# Nanobody edits against an alpha-glucosidase C-terminal domain-containing protein

The target was an alpha-glucosidase C-terminal domain-containing protein from Actinomycetes.

Target sequence: MEPRPRRSHRRHLVRTRNGTRPPPAAGRTRVPAGDDPKCYALRRTSEDGKQTALRVYNFDSGAKNVTVDLTGTGIDTRQTPKDLYDGGKGPAIKGTKYTVSLPAYGFKILEVRAR

Starting nanobody, numbered sequentially along the chain: EVQLVESGGGLVQPGGSLRLSCAASGRTSSIGIMAWFRQAPGQEREFVAGIVIIDSITLYADSVRGRFTNSRDNSKNTLYLQMNSLRAEDTAVYYCAAGPLPRGGSLADGKNYDYWGQGTLVTVSS

All structures and outcomes below were computed, not measured in an assay.

1. With Ile57 to Ser, the binder's predicted hold on the target loosened sharply. In CDR2, Ile57 had rested against the target's Tyr40, Tyr57 and Phe59, and the mutant had no reliable pose. A small polar side chain probably could not cover this aromatic patch.

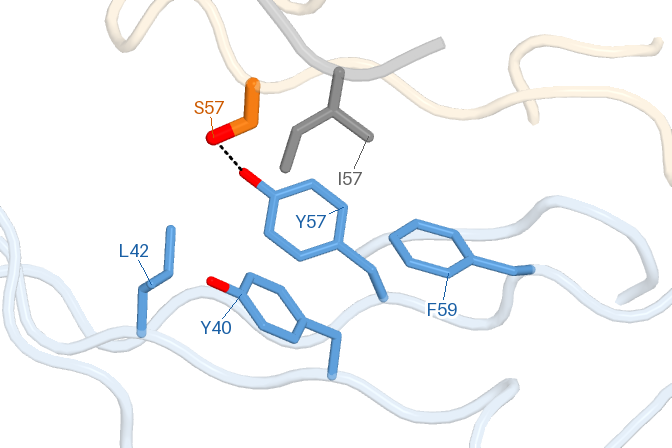
Ile57 to Ser near target Tyr40, Tyr57 and Phe59, with the old side chain gray, the new one orange and target residues blue. Here and below, any dashes link polar atoms that lie close in one sampled model; the text counts only contacts that most of the models share.

2. The mutant combining Val52 to Leu and Gly105 to Met was predicted to bind far less tightly than the parent sequence. Val52 (CDR2) had touched target Tyr57 and Phe107, while Gly105 (CDR3) had hydrogen-bonded backbone to backbone with that phenylalanine. No convincing complex emerged. Either larger side chain may have crowded the site.

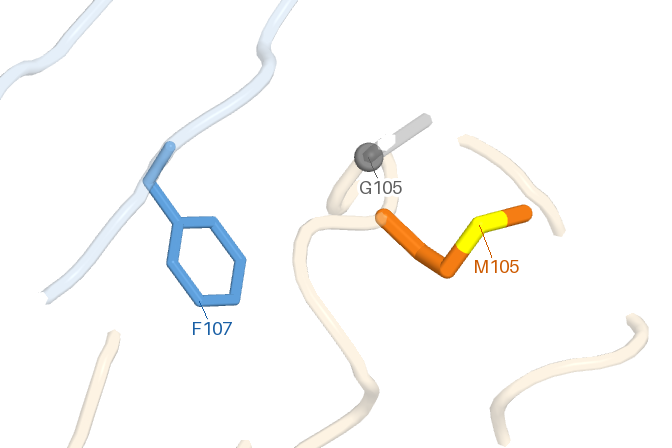
Gly105 to Met beside target Phe107.

3. The Pro102 to Ala mutant was expected to bind more avidly, and it became the parent sequence. The CDR3 proline had leaned on target Phe107, whereas alanine only grazed Tyr85 and Phe107. Reduced contact did not explain the gain, though removing the proline ring may have let the loop settle better.

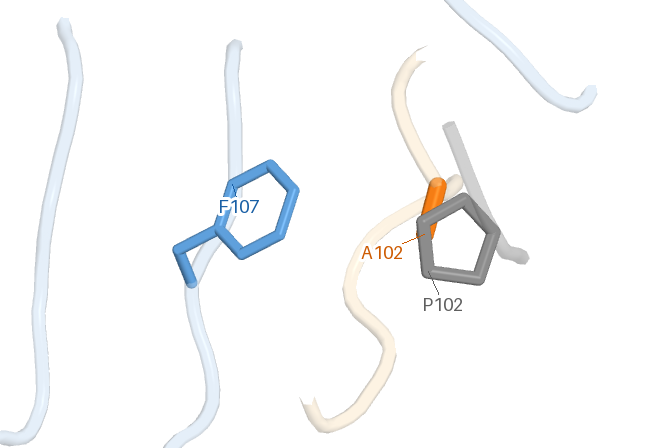
Pro102 to Ala beside target Phe107.

4. With Ile54 to Ser and Leu101 to Ile in place, predicted binding was stronger, and both edits were carried forward. In CDR2, Ser54 replaced hydrophobic contact with target Arg55 by a hydrogen bond, and its backbone bonded to Arg44 as well as Arg28. In CDR3, Ile101 kept target Phe107 and Ile109 but left Tyr85. Binder Asp55 switched a salt bridge from target Arg28 to Arg44, and binder Thr58 gained a backbone bond with target Thr20. Neither edit could be credited alone.

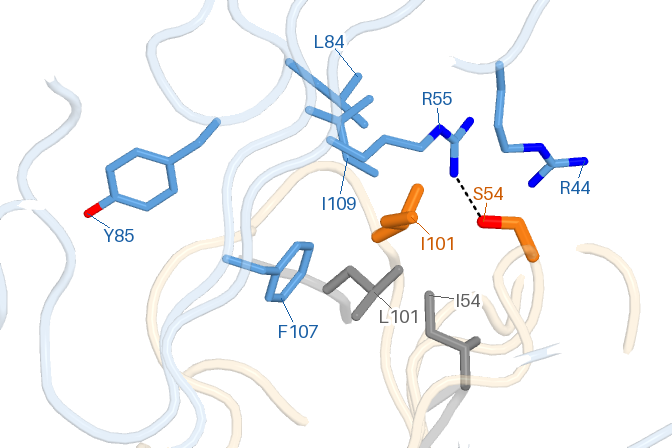
Ile54 to Ser and Leu101 to Ile with target Arg44, Arg55, Tyr85, Phe107 and Ile109.

5. Asp55 to Trp with Ser106 to Arg brought a large predicted loss in binding. Asp55 (CDR2) had formed salt bridges with target Arg44 and Arg55 and a hydrogen bond to Tyr57. Ser106 (CDR3) had touched target Pro103 and bonded to the backbone of Ala104. The mutant could not be placed with confidence, perhaps because of the missing negative charge or the added bulk.

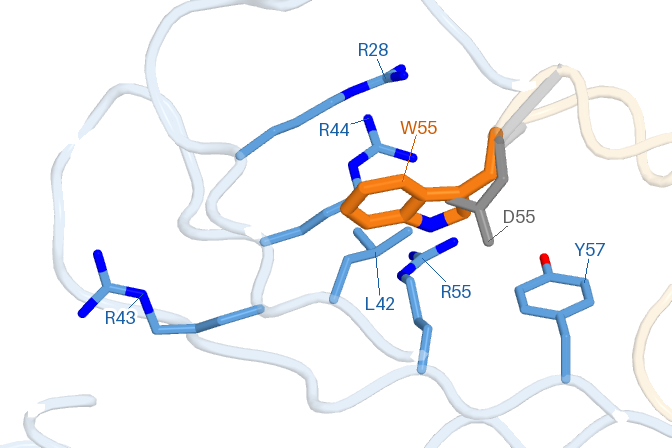
Asp55 to Trp, laid onto the parent pose, near target Arg44, Arg55 and Tyr57.

6. With Ile57 to Leu, the modelled hold loosened. Leucine still reached the target's Tyr40, Tyr57 and Phe59, but missed Pro22, which isoleucine had touched in the parent sequence. Since both are hydrophobic, shape probably mattered, with branching next to the backbone fitting better.

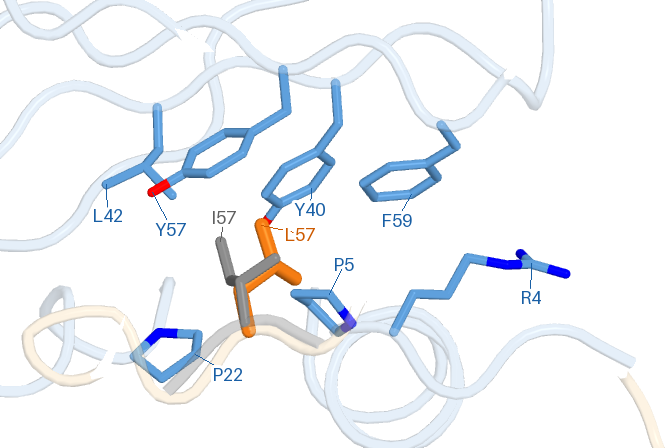
Ile57 to Leu among target Pro22, Tyr40, Tyr57 and Phe59.

7. The mutant carrying Ile57 to Val and Arg103 to Ser was predicted to bind more tightly, and it became the parent sequence. Valine, branched like isoleucine, retained the three aromatic contacts without target Pro22. In CDR3, Arg103 had only brushed target Tyr85, but serine sat against it and hydrogen-bonded to Asp83 and the backbone of Ile109. The pose shifted, and binder Thr58 lost its bond with target Thr20. Serine's new bonds were a plausible source of the gain, though that edit was not tested alone.

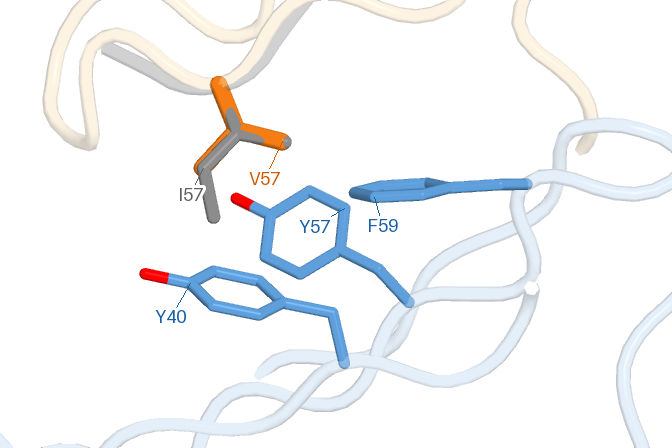
Ile57 to Val beside target Tyr40, Tyr57 and Phe59.

8. The mutant with Ser106 to Ala and Leu107 to Val was expected to bind far less avidly. Alanine lost the hydrogen bond to the backbone of target Ala104. Leu107 had bonded backbone to backbone with target Tyr105 and covered Phe107, but valine scarcely reached either. Binder Ile33 also left target Phe107. Together, the edits apparently undid the close fit of this CDR3 stretch.

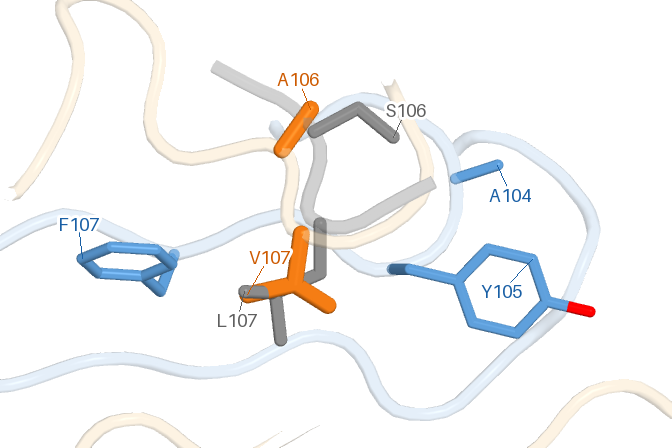
Ser106 to Ala and Leu107 to Val near target Ala104, Tyr105 and Phe107.

9. With Leu59 to Trp and Gly105 to Leu in place, predicted binding was much weaker. In CDR2, tryptophan kept target Phe59 and Tyr105, added Tyr57 and Phe107, and bonded to the backbones of Asn58 and Tyr105. However, Leu105 lost glycine's backbone bond with target Phe107. As the pose moved, binder Ile33, Val52 and Asp55 lost their links to target Phe107, Tyr57 and Arg44, respectively. The extra bulk seemed to displace more than it contributed.

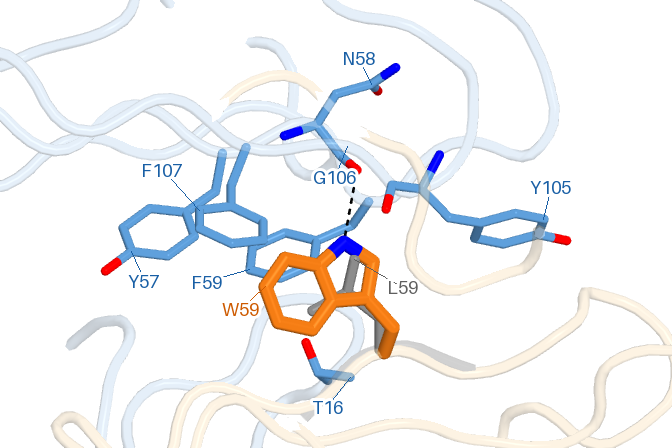
Leu59 to Trp near target Tyr57, Asn58, Phe59, Tyr105 and Phe107.

10. Ile101 to Leu with Ser106 to Gly gave a large drop in computed binding. Leucine touched target Tyr85, Phe107 and Ile109, as isoleucine did in the current parent sequence. Glycine lost the bond to target Ala104 and most contact with Pro103. The pose changed, and binder Ser103 no longer rested on target Tyr85. Losing the hydroxyl at 106 was the likelier cause, but it was not isolated.

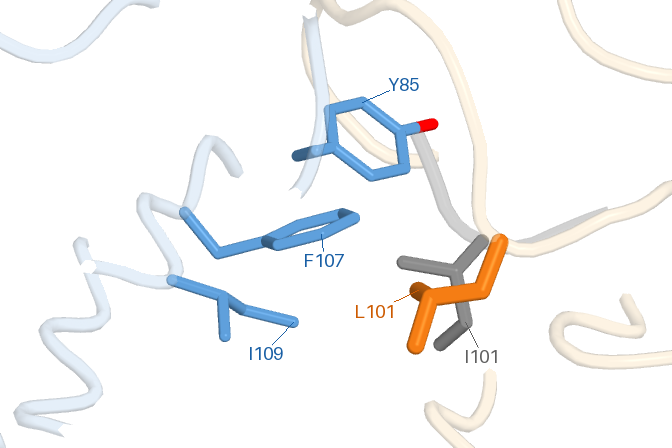
Ile101 to Leu beside target Tyr85, Phe107 and Ile109.

11. With Asp55 to Glu, the predicted hold loosened greatly. Glutamate preserved the salt bridges with target Arg44 and Arg55 but lost the hydrogen bond to Tyr57. The binder shifted, and its Val57 left target Tyr40. Charge alone was apparently not enough, and one extra methylene may have spoiled the geometry.

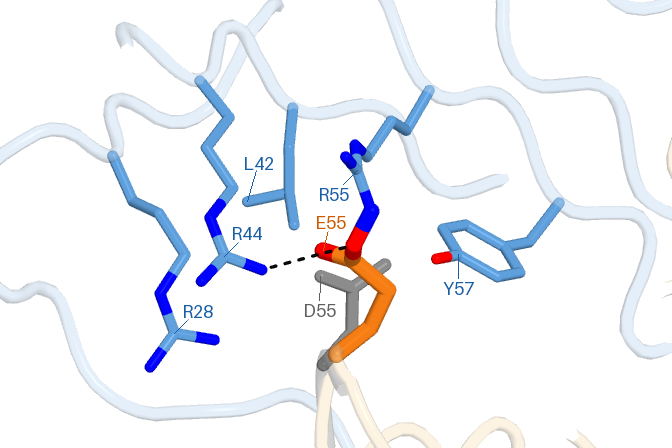
Asp55 to Glu among target Arg28, Arg44, Arg55 and Tyr57.

12. The mutant pairing Leu59 to Thr with Ser103 to Val was predicted to bind far less tightly. Threonine still touched target Phe59 and Tyr105. Valine lay against target Asp83 and Tyr85 but lacked serine's hydrogen bonds to Asp83 and Ile109. In the altered pose, binder Ser106 left target Pro103. The missing bonds or the more polar residue at 59 could have been responsible.

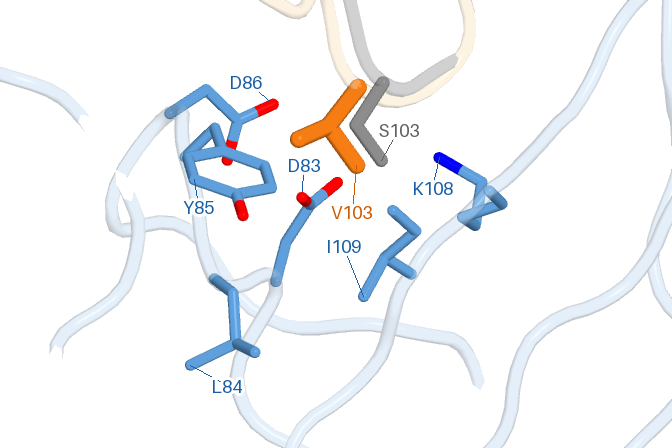
Ser103 to Val near target Asp83, Tyr85 and Ile109.

13. The Pro100 to Glu mutant was expected to bind about as well as the parent sequence and was not kept. Neither residue at this CDR3 position made steady target contact. In a shifted pose, binder Val57, Tyr60 and Arg65 reached target Pro22, Gly19 and Asn18, respectively. Meanwhile, binder Ile101 left target Tyr85 and Ile109, and binder Ser103 lost its bond to Ile109. These changes may have cancelled out.

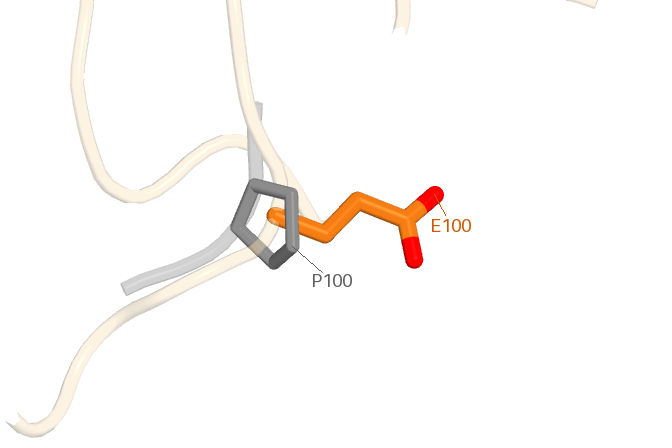
Pro100 to Glu, with no target residue close enough to be drawn.

14. With Asp55 to Gln and Ser106 to Ile in place, modelled binding was far weaker, and no dependable pose was found. Glutamine could not form aspartate's salt bridges with target Arg44 and Arg55, and isoleucine had no hydroxyl to offer target Ala104. Either loss may have sufficed.

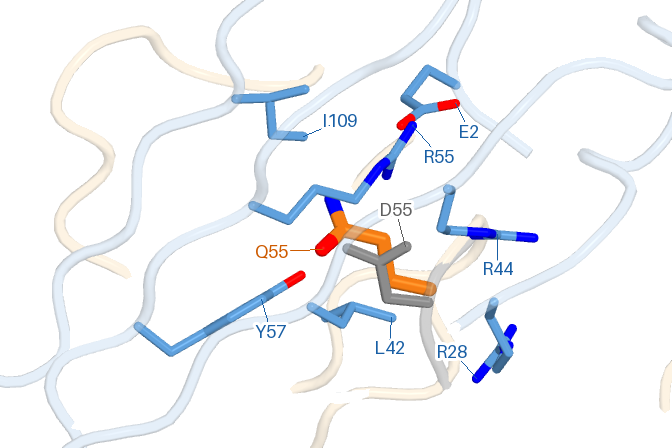
Asp55 to Gln, laid onto the parent pose, near target Arg44, Arg55 and Tyr57.

15. Ser54 to Ala made essentially no difference to predicted binding, and serine was retained. The pose moved and the hydrogen bond to target Arg55 disappeared, but alanine's backbone still bonded to Arg44 and also reached Arg28. The hydroxyl therefore seemed dispensable.

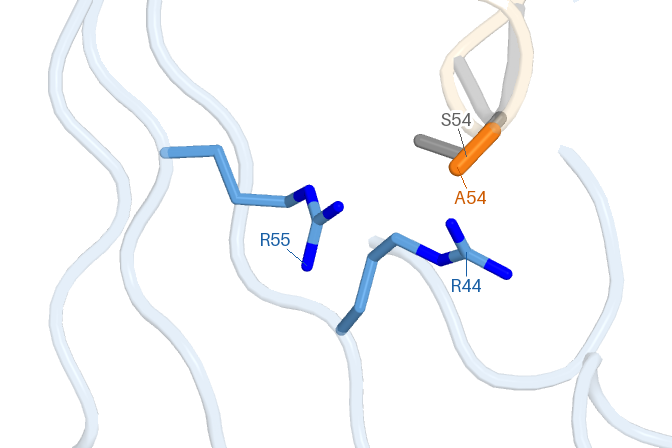
Ser54 to Ala beside target Arg44 and Arg55.

16. With Arg27 to Tyr and Leu59 to Ile, the predicted hold was about the same, and neither edit was kept. Position 27 in CDR1 had no lasting target contact before or after. Isoleucine met target Phe59 and Tyr105 as leucine had, suggesting that a similar hydrophobic residue could serve. Binder Tyr60 gained contact with target Gly19, and binder Arg65 with Arg17 and Asn18, without clear benefit.

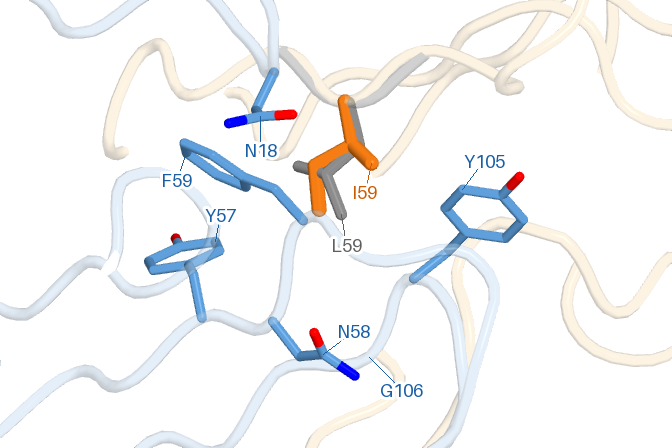
Leu59 to Ile near target Phe59 and Tyr105.

The best design overall was mutant 7, carrying Ile54 to Ser, Ile57 to Val, Leu101 to Ile, Pro102 to Ala and Arg103 to Ser. Its interface was modelled confidently, and it was predicted to bind far better than the starting nanobody.

Final sequence: EVQLVESGGGLVQPGGSLRLSCAASGRTSSIGIMAWFRQAPGQEREFVAGIVISDSVTLYADSVRGRFTNSRDNSKNTLYLQMNSLRAEDTAVYYCAAGPIASGGSLADGKNYDYWGQGTLVTVSS

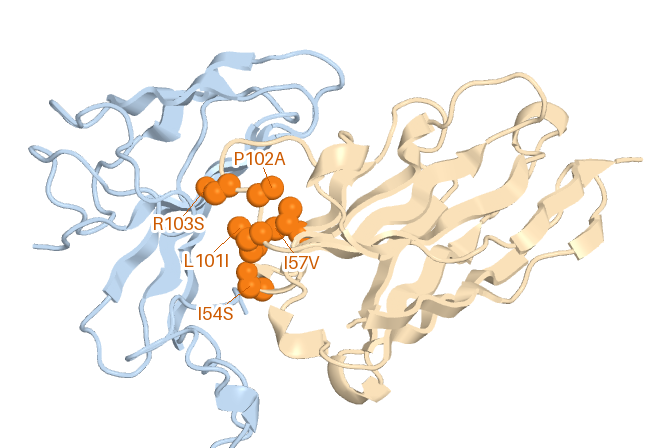
The final complex, with the target pale blue, the binder pale orange and side chains that differ from the start as orange spheres.

In CDR2, the predictions favored aspartate at 55, facing target Arg44, Arg55 and Tyr57, with a small residue at 54. The target's aromatic surface suited compact hydrophobic side chains: valine or isoleucine at binder position 57, and leucine or isoleucine at 59. Binder Ile33, Phe47, Val52, Ile101 and Ala108 covered more of that surface.

In CDR3, the predictions favored alanine over proline at 102 and serines at 103 and 106, which hydrogen-bonded to target Asp83, Ile109 and Ala104. Binder Gly104, Gly105 and Leu107 paired their backbones with target Phe107 and Tyr105.

The clearest edits to avoid were glutamate at binder position 55 and serine or leucine at 57. Every mutant that enlarged Gly105 or replaced Ser106 also lost heavily in predicted binding, although each carried a second edit.